# Minibinder edits against a bacterial cupin domain-containing protein

The target was a bacterial cupin domain-containing protein.

Target sequence: MEQLVEVINLWADEEGVSHFRDIKIPLNAHPMGGALSEPLKTSGLWFRQTEENQDLGWHPAPRRQLVVTLSGGVAELTASDGEARLIHPGDIVLVEDTFGQGHKSKAFDGLPRNSIFIALED

Starting binder sequence: SMSAREIAEQLQKYIDRLMREVAEAGLSKGIVELFEQLEETVQLVIDKQAISQREYRAVRNVIRFLQKETADNPAIRDTLQIILDLLEEPAN

Predicted structure:
């Protein structure tokens, strides 16, 4: 199976420590080409521009959401287990650390970013 | 007690008040961004006139964090508490 979308998952364990893991969303191949996933239920979507030199210390996520980076700089996300990931334009993060210590977020290269934030339904 | 519609109307009033208070407070850009995400989340609750327990717990955690970050601003802290109290009732 070669048709999939990779998603970075930031989640919290039972002790409230956040971690990264990698999720592969399978796509259903079409005989004529192309593919799509199973649908995801969403409750809202925002276009967001994050300002230059953004730096936000430890915080929990306010909701389960997908964050799709469209353009601009590189974000650094840090989980409370100590792992950090660089998030480039084109990356997708499933943010689920809605309790515990949460994560840090900063503009790794100081540049602004354009993103889509998509609230997921339970 | 209040109906879901009445709670949504009160939530709209207080989230609007909160964002005015935030705009005047001179907070860091990162903290303002988190308040904006809180506003977005509360707007979802207003629009659907409902909140699940899971959603409530997530919002509560962010509100508590923001109350700590703004401990020296009683207006923001008090408005956050009003919003939290309004969210608790429909979550039950």

All structures and effects on binding described here were computed rather than measured.

1. Changing binder glycine 30 to tyrosine, in helix 2, left predicted affinity about the same. The glycine had only grazed target Asp55 and Leu56, whereas the tyrosine lay against target Leu56, Gly57 and Trp58 and hydrogen-bonded to the Trp58 backbone. Losses elsewhere, including the salt bridge from binder Glu36 to target Arg48, may have offset that gain. The starting design remained the running best.

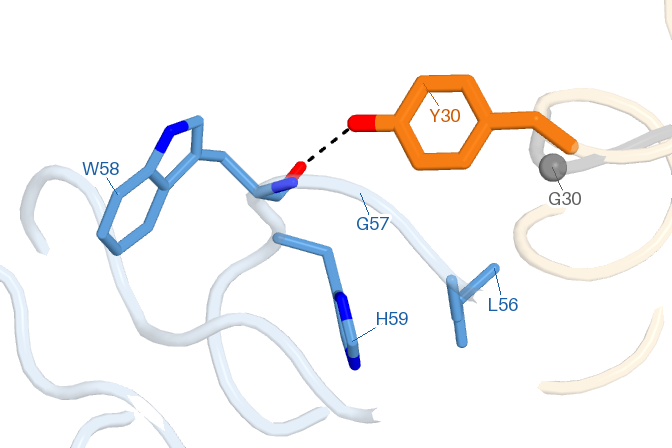
Glycine 30 to tyrosine near target Leu56 and Trp58, with the old binder laid onto the new pose (old residue gray, new side chain orange, target residues blue). Only one of the repeated predictions is pictured each time, with dashes for its possible hydrogen bonds; the description keeps to bonds found in a majority of the models.

2. Serine 52 to tyrosine, in a binder loop, had a negative predicted effect. The serine had hydrogen-bonded to target Asp122, and the mutant could not be placed reliably on the target. Tyrosine may hold its hydroxyl too far out to make the same bond.

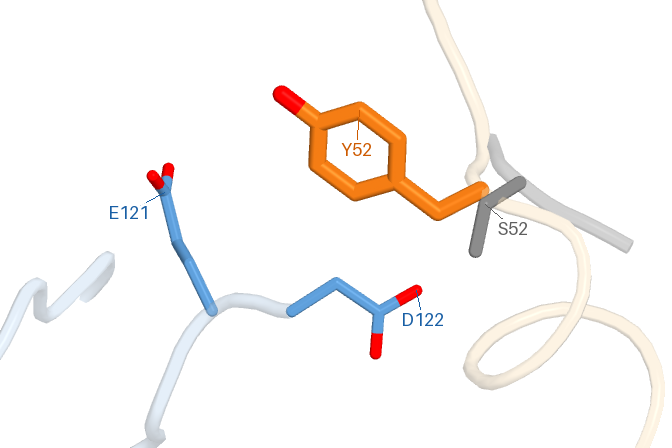
Serine 52 to tyrosine beside target Glu121 and Asp122.

3. With glutamate 36 to valine in helix 2, plus glutamate 55 to tyrosine and asparagine 61 to leucine in helix 3, predicted affinity fell sharply. The edits removed a negative charge near target Asp122, but also the side chains that bonded to target Arg48 and the Thr98 backbone. No dependable complex emerged to suggest which change mattered.

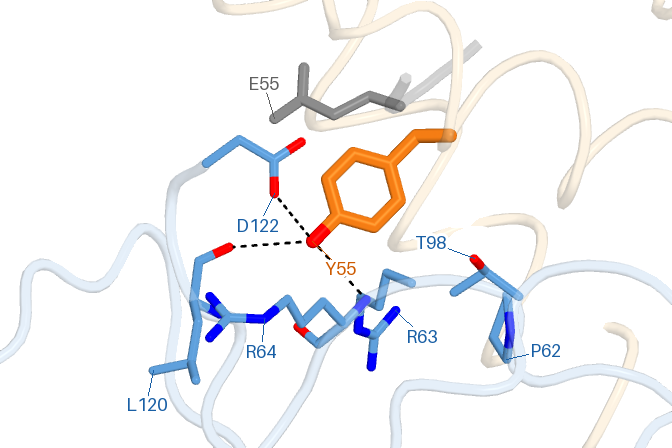
Glutamate 55 to tyrosine near target Arg64, Thr98 and Asp122.

4. Isoleucine 31 to leucine, glutamine 37 to methionine and valine 45 to phenylalanine, all in helix 2, together raised predicted affinity. Binder Met37 kept the contact with target Pro62 and the backbone hydrogen bond to Arg63, but gave up target Gln65 and Phe117. Neither of the other new residues touched the target steadily. Elsewhere, binder Leu34 gained packing with target Leu56, and binder Lys48 a salt bridge with target Glu121. The helix may have settled differently, though no single edit could be credited. This mutant became the running best.

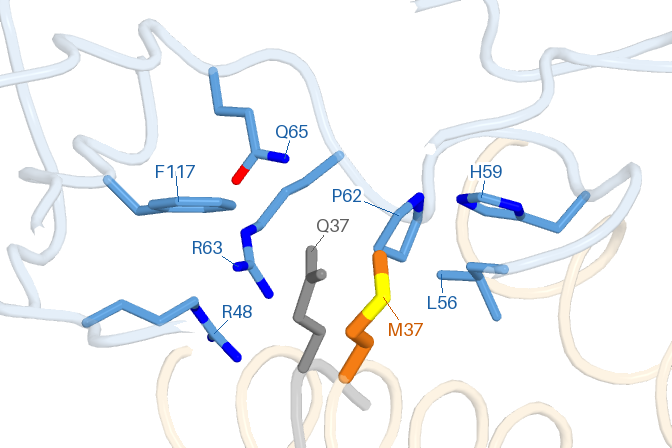
Glutamine 37 to methionine among target Pro62, Arg63, Gln65 and Phe117.

5. The predicted effect of methionine 37 to serine, glutamate 40 to lysine and leucine 44 to tyrosine was strongly negative. Binder Glu40 had paired with target Arg48 and Arg63 and, like binder Leu44, rested against target Trp46. The new binding mode was uncertain, but a lysine facing those arginines would plausibly be repelled. The other edits may have contributed.

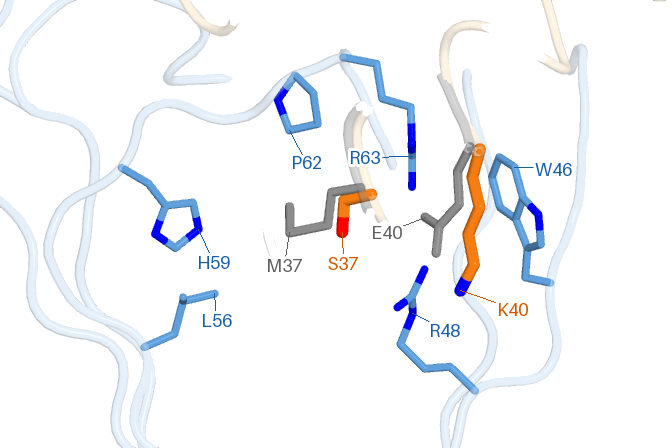
Methionine 37 to serine and glutamate 40 to lysine, laid onto the earlier design's pose, near target Trp46, Arg48 and Arg63.

6. Lysine 29 to serine, in helix 2, was predicted to be neutral and was not kept. The lysine's salt bridge and packing with target Glu51 dwindled to a faint contact, suggesting that this charge pair contributed little.

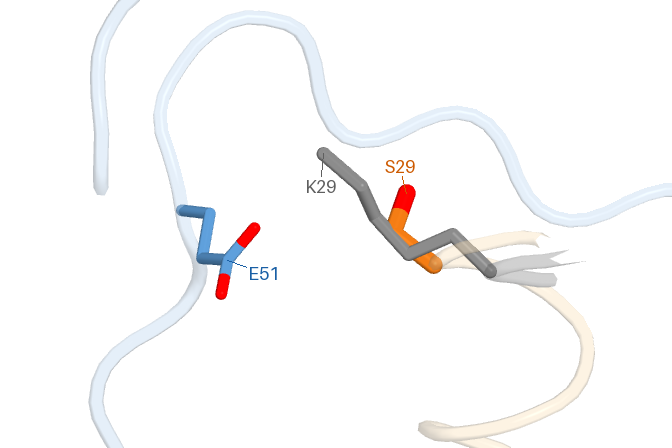
Lysine 29 to serine opposite target Glu51.

7. Predicted affinity fell steeply on changing leucine 34 to arginine. This helix 2 leucine had nestled against target Leu56 and His59, and the mutant had no trustworthy placement. A long, charged side chain was probably hard to accommodate where a compact hydrophobic one had fitted.

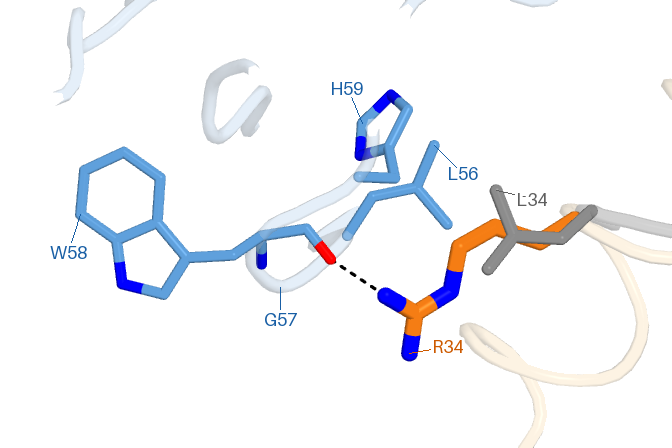
Leucine 34 to arginine beside target Leu56 and His59.

8. Threonine 41 to asparagine, valine 59 to leucine and asparagine 61 to histidine had a large negative predicted effect. Binder Thr41 had hydrogen-bonded to target Arg63, binder Val59 had skimmed target Pro62, and binder Asn61 had engaged target Thr98 and Phe99. The mutant's geometry was unresolved, and the loss could not be assigned to one edit.

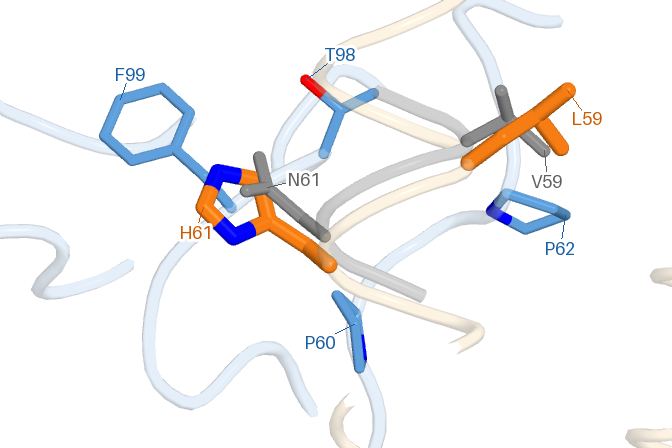
Asparagine 61 to histidine and valine 59 to leucine near target Pro62, Thr98 and Phe99.

9. Threonine 41 to glutamate, made alone, lowered predicted affinity greatly. An acid might seem a natural partner for target Arg63, but no reliable complex was obtained. The threonine had both packed against and hydrogen-bonded to that arginine, so fit at this helix 2 position probably mattered more than opposite charge.

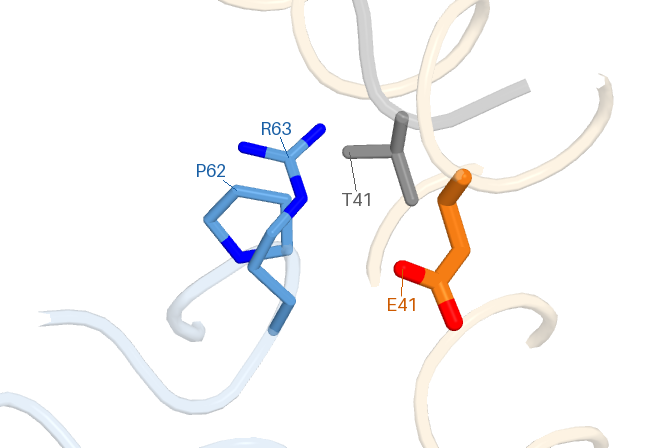
Threonine 41 to glutamate next to target Pro62 and Arg63.

10. Phenylalanine 65 to histidine, in helix 3, had a positive predicted effect. The histidine preserved the packing against target His59 and Pro60 and added a hydrogen bond to the Trp58 backbone. Binder Glu33 also picked up target Gln54 and Leu56. A ring with polar nitrogens appeared to suit a surface offering both packing and an accessible backbone group. The edit joined the running best.

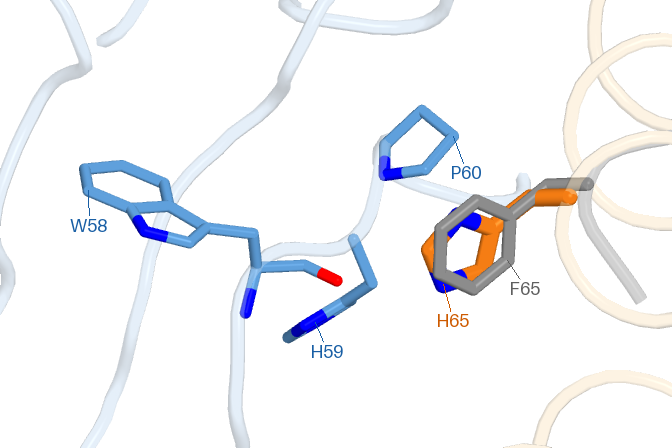
Phenylalanine 65 to histidine with target Trp58, His59 and Pro60.

11. Combining lysine 29 to methionine, glutamate 40 to tyrosine and valine 59 to tryptophan made predicted affinity fall a long way. The bound arrangement was unclear. Losing the salt bridges from binder Glu40 to target Arg48 and Arg63 was a likely cause, although the bulky tryptophan near target Pro62 could also have interfered.

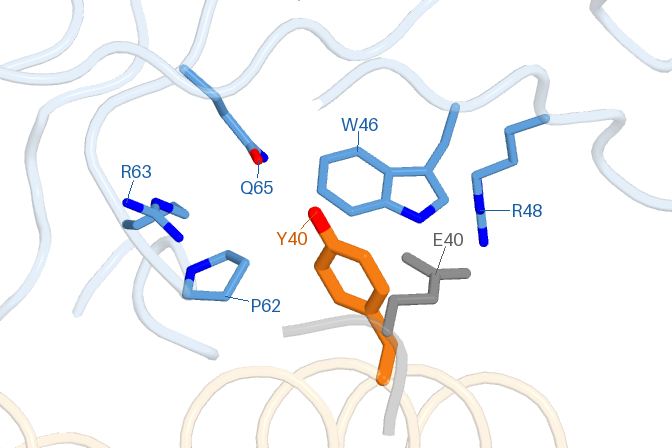
Glutamate 40 to tyrosine near target Trp46, Arg48 and Arg63.

12. For glutamate 33 to leucine, methionine 37 to valine and arginine 54 to phenylalanine, the predicted effect was heavily negative. The old side chains had met the target at Gln54 and Leu56, at Pro62, and at Asp122, respectively. With several patches altered and no credible structure for the mutant, the cause stayed open.

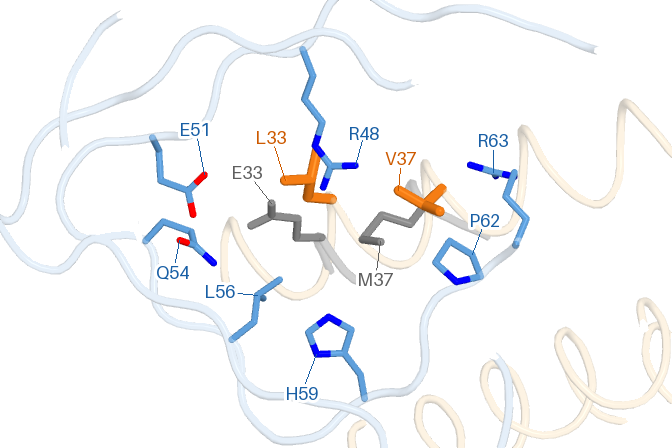
Methionine 37 to valine and glutamate 33 to leucine near target Gln54, Leu56 and Pro62.

13. Predicted affinity fell with lysine 29 to histidine, glutamate 33 to valine and valine 59 to isoleucine. Binder His29 gained a hydrogen bond to target Glu51, binder Val33 kept target Leu56 but lost Gln54, and binder Ile59 stayed at the fringe of target Pro62. These contacts did not clearly explain the fall, though valine's modest helix propensity may have played a part.

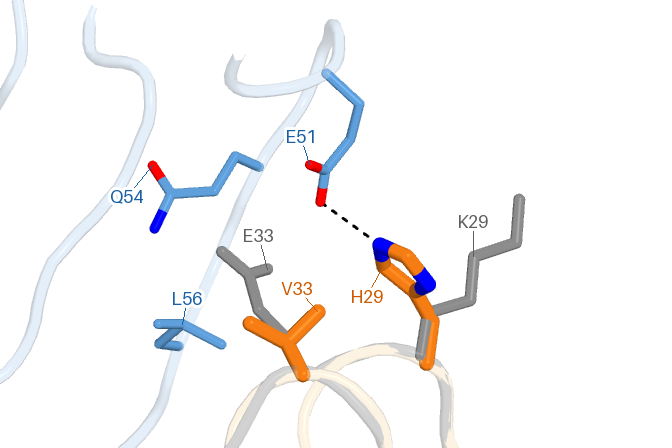
Glutamate 33 to valine and lysine 29 to histidine facing target Glu51, Gln54 and Leu56.

14. On changing valine 62 to phenylalanine, in helix 3, predicted affinity rose sharply. The valine had sat against target Pro60 and Pro62, and the ring kept both while reaching target His59. Aromatic faces pack well against proline rings, which probably outweighed the lost contact between binder Met37 and target Pro62. This mutant became the running best.

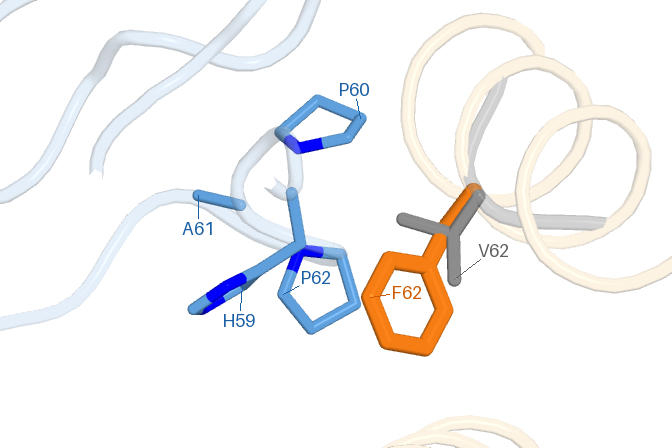
Valine 62 to phenylalanine alongside target His59, Pro60 and Pro62.

15. Glutamate 33 to leucine, alanine 58 to phenylalanine and phenylalanine 62 to histidine gave a strongly negative predicted effect. Binder His62 held target Pro62 but lost His59 and Pro60, a likely cost given the previous mutant. Binder Leu33 also lost target Gln54, and salt bridges to target Glu51 and Glu121 disappeared. New packing between binder Phe58 and target Arg64 did not compensate.

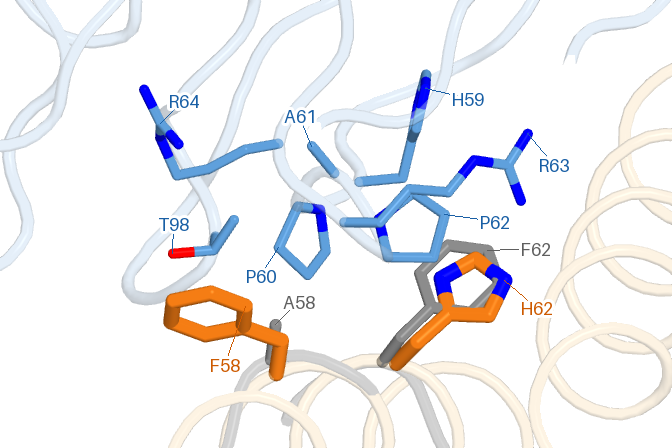
Alanine 58 to phenylalanine and phenylalanine 62 to histidine near target Pro60, Pro62, Arg64 and Thr98.

16. Leucine 44 to arginine, arginine 54 to alanine and alanine 58 to isoleucine brought a large fall in predicted affinity. Binder Arg44 traded packing against target Trp46 for a hydrogen bond to Ser43 and put positive charge near target Arg63, which lost its salt bridge with binder Glu40. Binder Ala54 could not pair with target Asp122. Disrupted charge pairing on both helices was a plausible explanation.

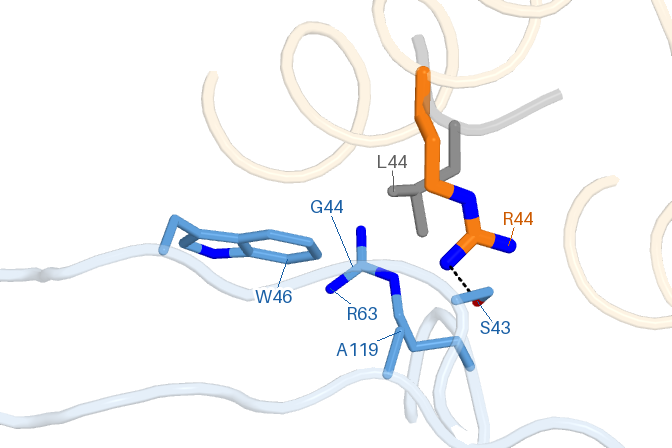
Leucine 44 to arginine among target Ser43, Trp46 and Arg63.

17. Asparagine 61 to serine left predicted affinity essentially unchanged and was not adopted. The serine still touched target Phe99 but lacked the hydrogen bond to the target Thr98 backbone, which therefore seemed dispensable.

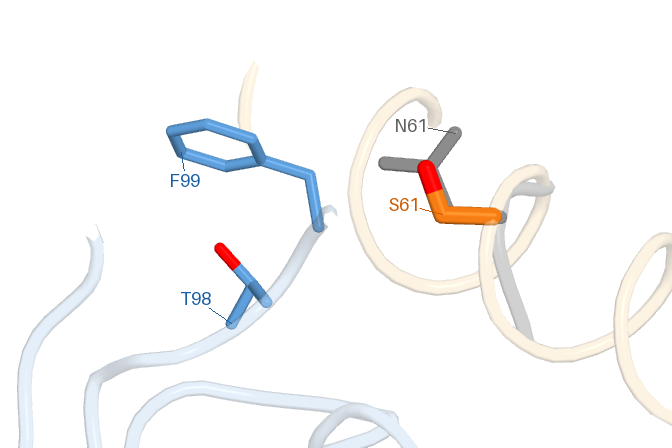
Asparagine 61 to serine beside target Thr98 and Phe99.

18. The predicted effect of lysine 48 to tyrosine, glutamate 55 to arginine and alanine 58 to arginine was very negative. Binder Tyr48 contacted target Ser43 in place of the salt bridge to Glu121, and binder Arg55 touched that glutamate without restoring a bridge. Binder Arg58 paired with target Asp122 but lay close to target Arg64. Repulsion and the lost bridge may have outweighed the additions.

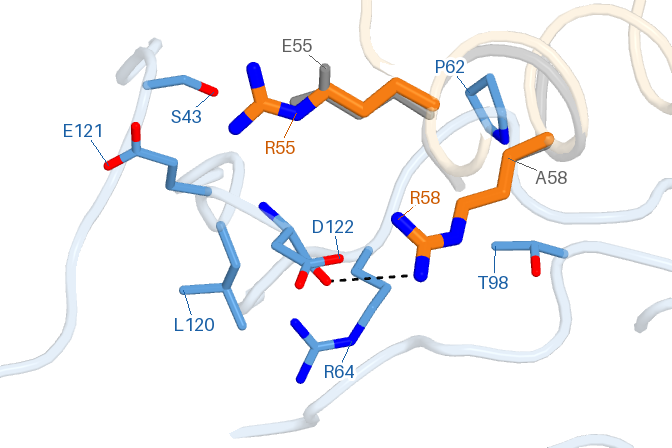
Alanine 58 to arginine and glutamate 55 to arginine near target Arg64, Glu121 and Asp122.

19. Glutamate 33 to methionine, valine 59 to isoleucine and asparagine 61 to serine together had a neutral predicted effect. Hydrogen bonds to target Gln54 and Thr98 were lost, packing against target Leu56 and Phe99 persisted, and binder Met37 regained target Pro62. Packing apparently sufficed at these positions. The running best was unchanged.

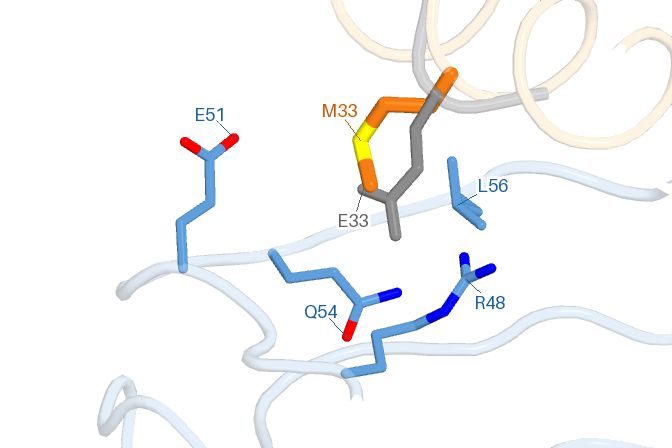
Glutamate 33 to methionine near target Gln54 and Leu56.

The best design overall was mutant 14, with a confidently modelled interface and predicted affinity far above the start. It carried isoleucine 31 to leucine, glutamine 37 to methionine, valine 45 to phenylalanine, valine 62 to phenylalanine and phenylalanine 65 to histidine.

Final binder sequence: SMSAREIAEQLQKYIDRLMREVAEAGLSKGLVELFEMLEETVQLFIDKQAISQREYRAVRNFIRHLQKETADNPAIRDTLQIILDLLEEPAN

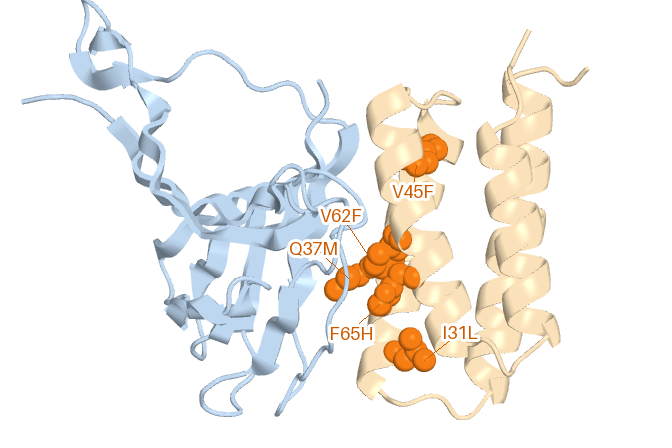
The whole final complex, with the target pale blue, the binder pale orange and side chains that differ from the start as orange spheres.

The predictions favored a binder that covered the target loop from Trp58 to Pro62 with rings from helix 3: phenylalanine at position 62 for broad packing, and histidine at 65 for packing plus a backbone hydrogen bond. On helix 2, single edits supported keeping hydrophobic Leu34 and small, polar Thr41. Evidence from combined edits, and so less certain, favored binder Glu40 facing target Arg48 and Arg63, binder Leu44 against target Trp46, binder Lys48 and Arg54 opposite target Glu121 and Asp122, and a small residue at binder position 58. Binder Leu31, Met37 and Phe45 were favored as a set, while positions 29, 30, 33 and 61 tolerated some substitutions without benefit.

The predictions disfavored arginine at binder position 34, glutamate at 41 and tyrosine at 52. They also went against combinations that removed the acid at position 40 or placed new positive charge beside target Arg63 or Arg64.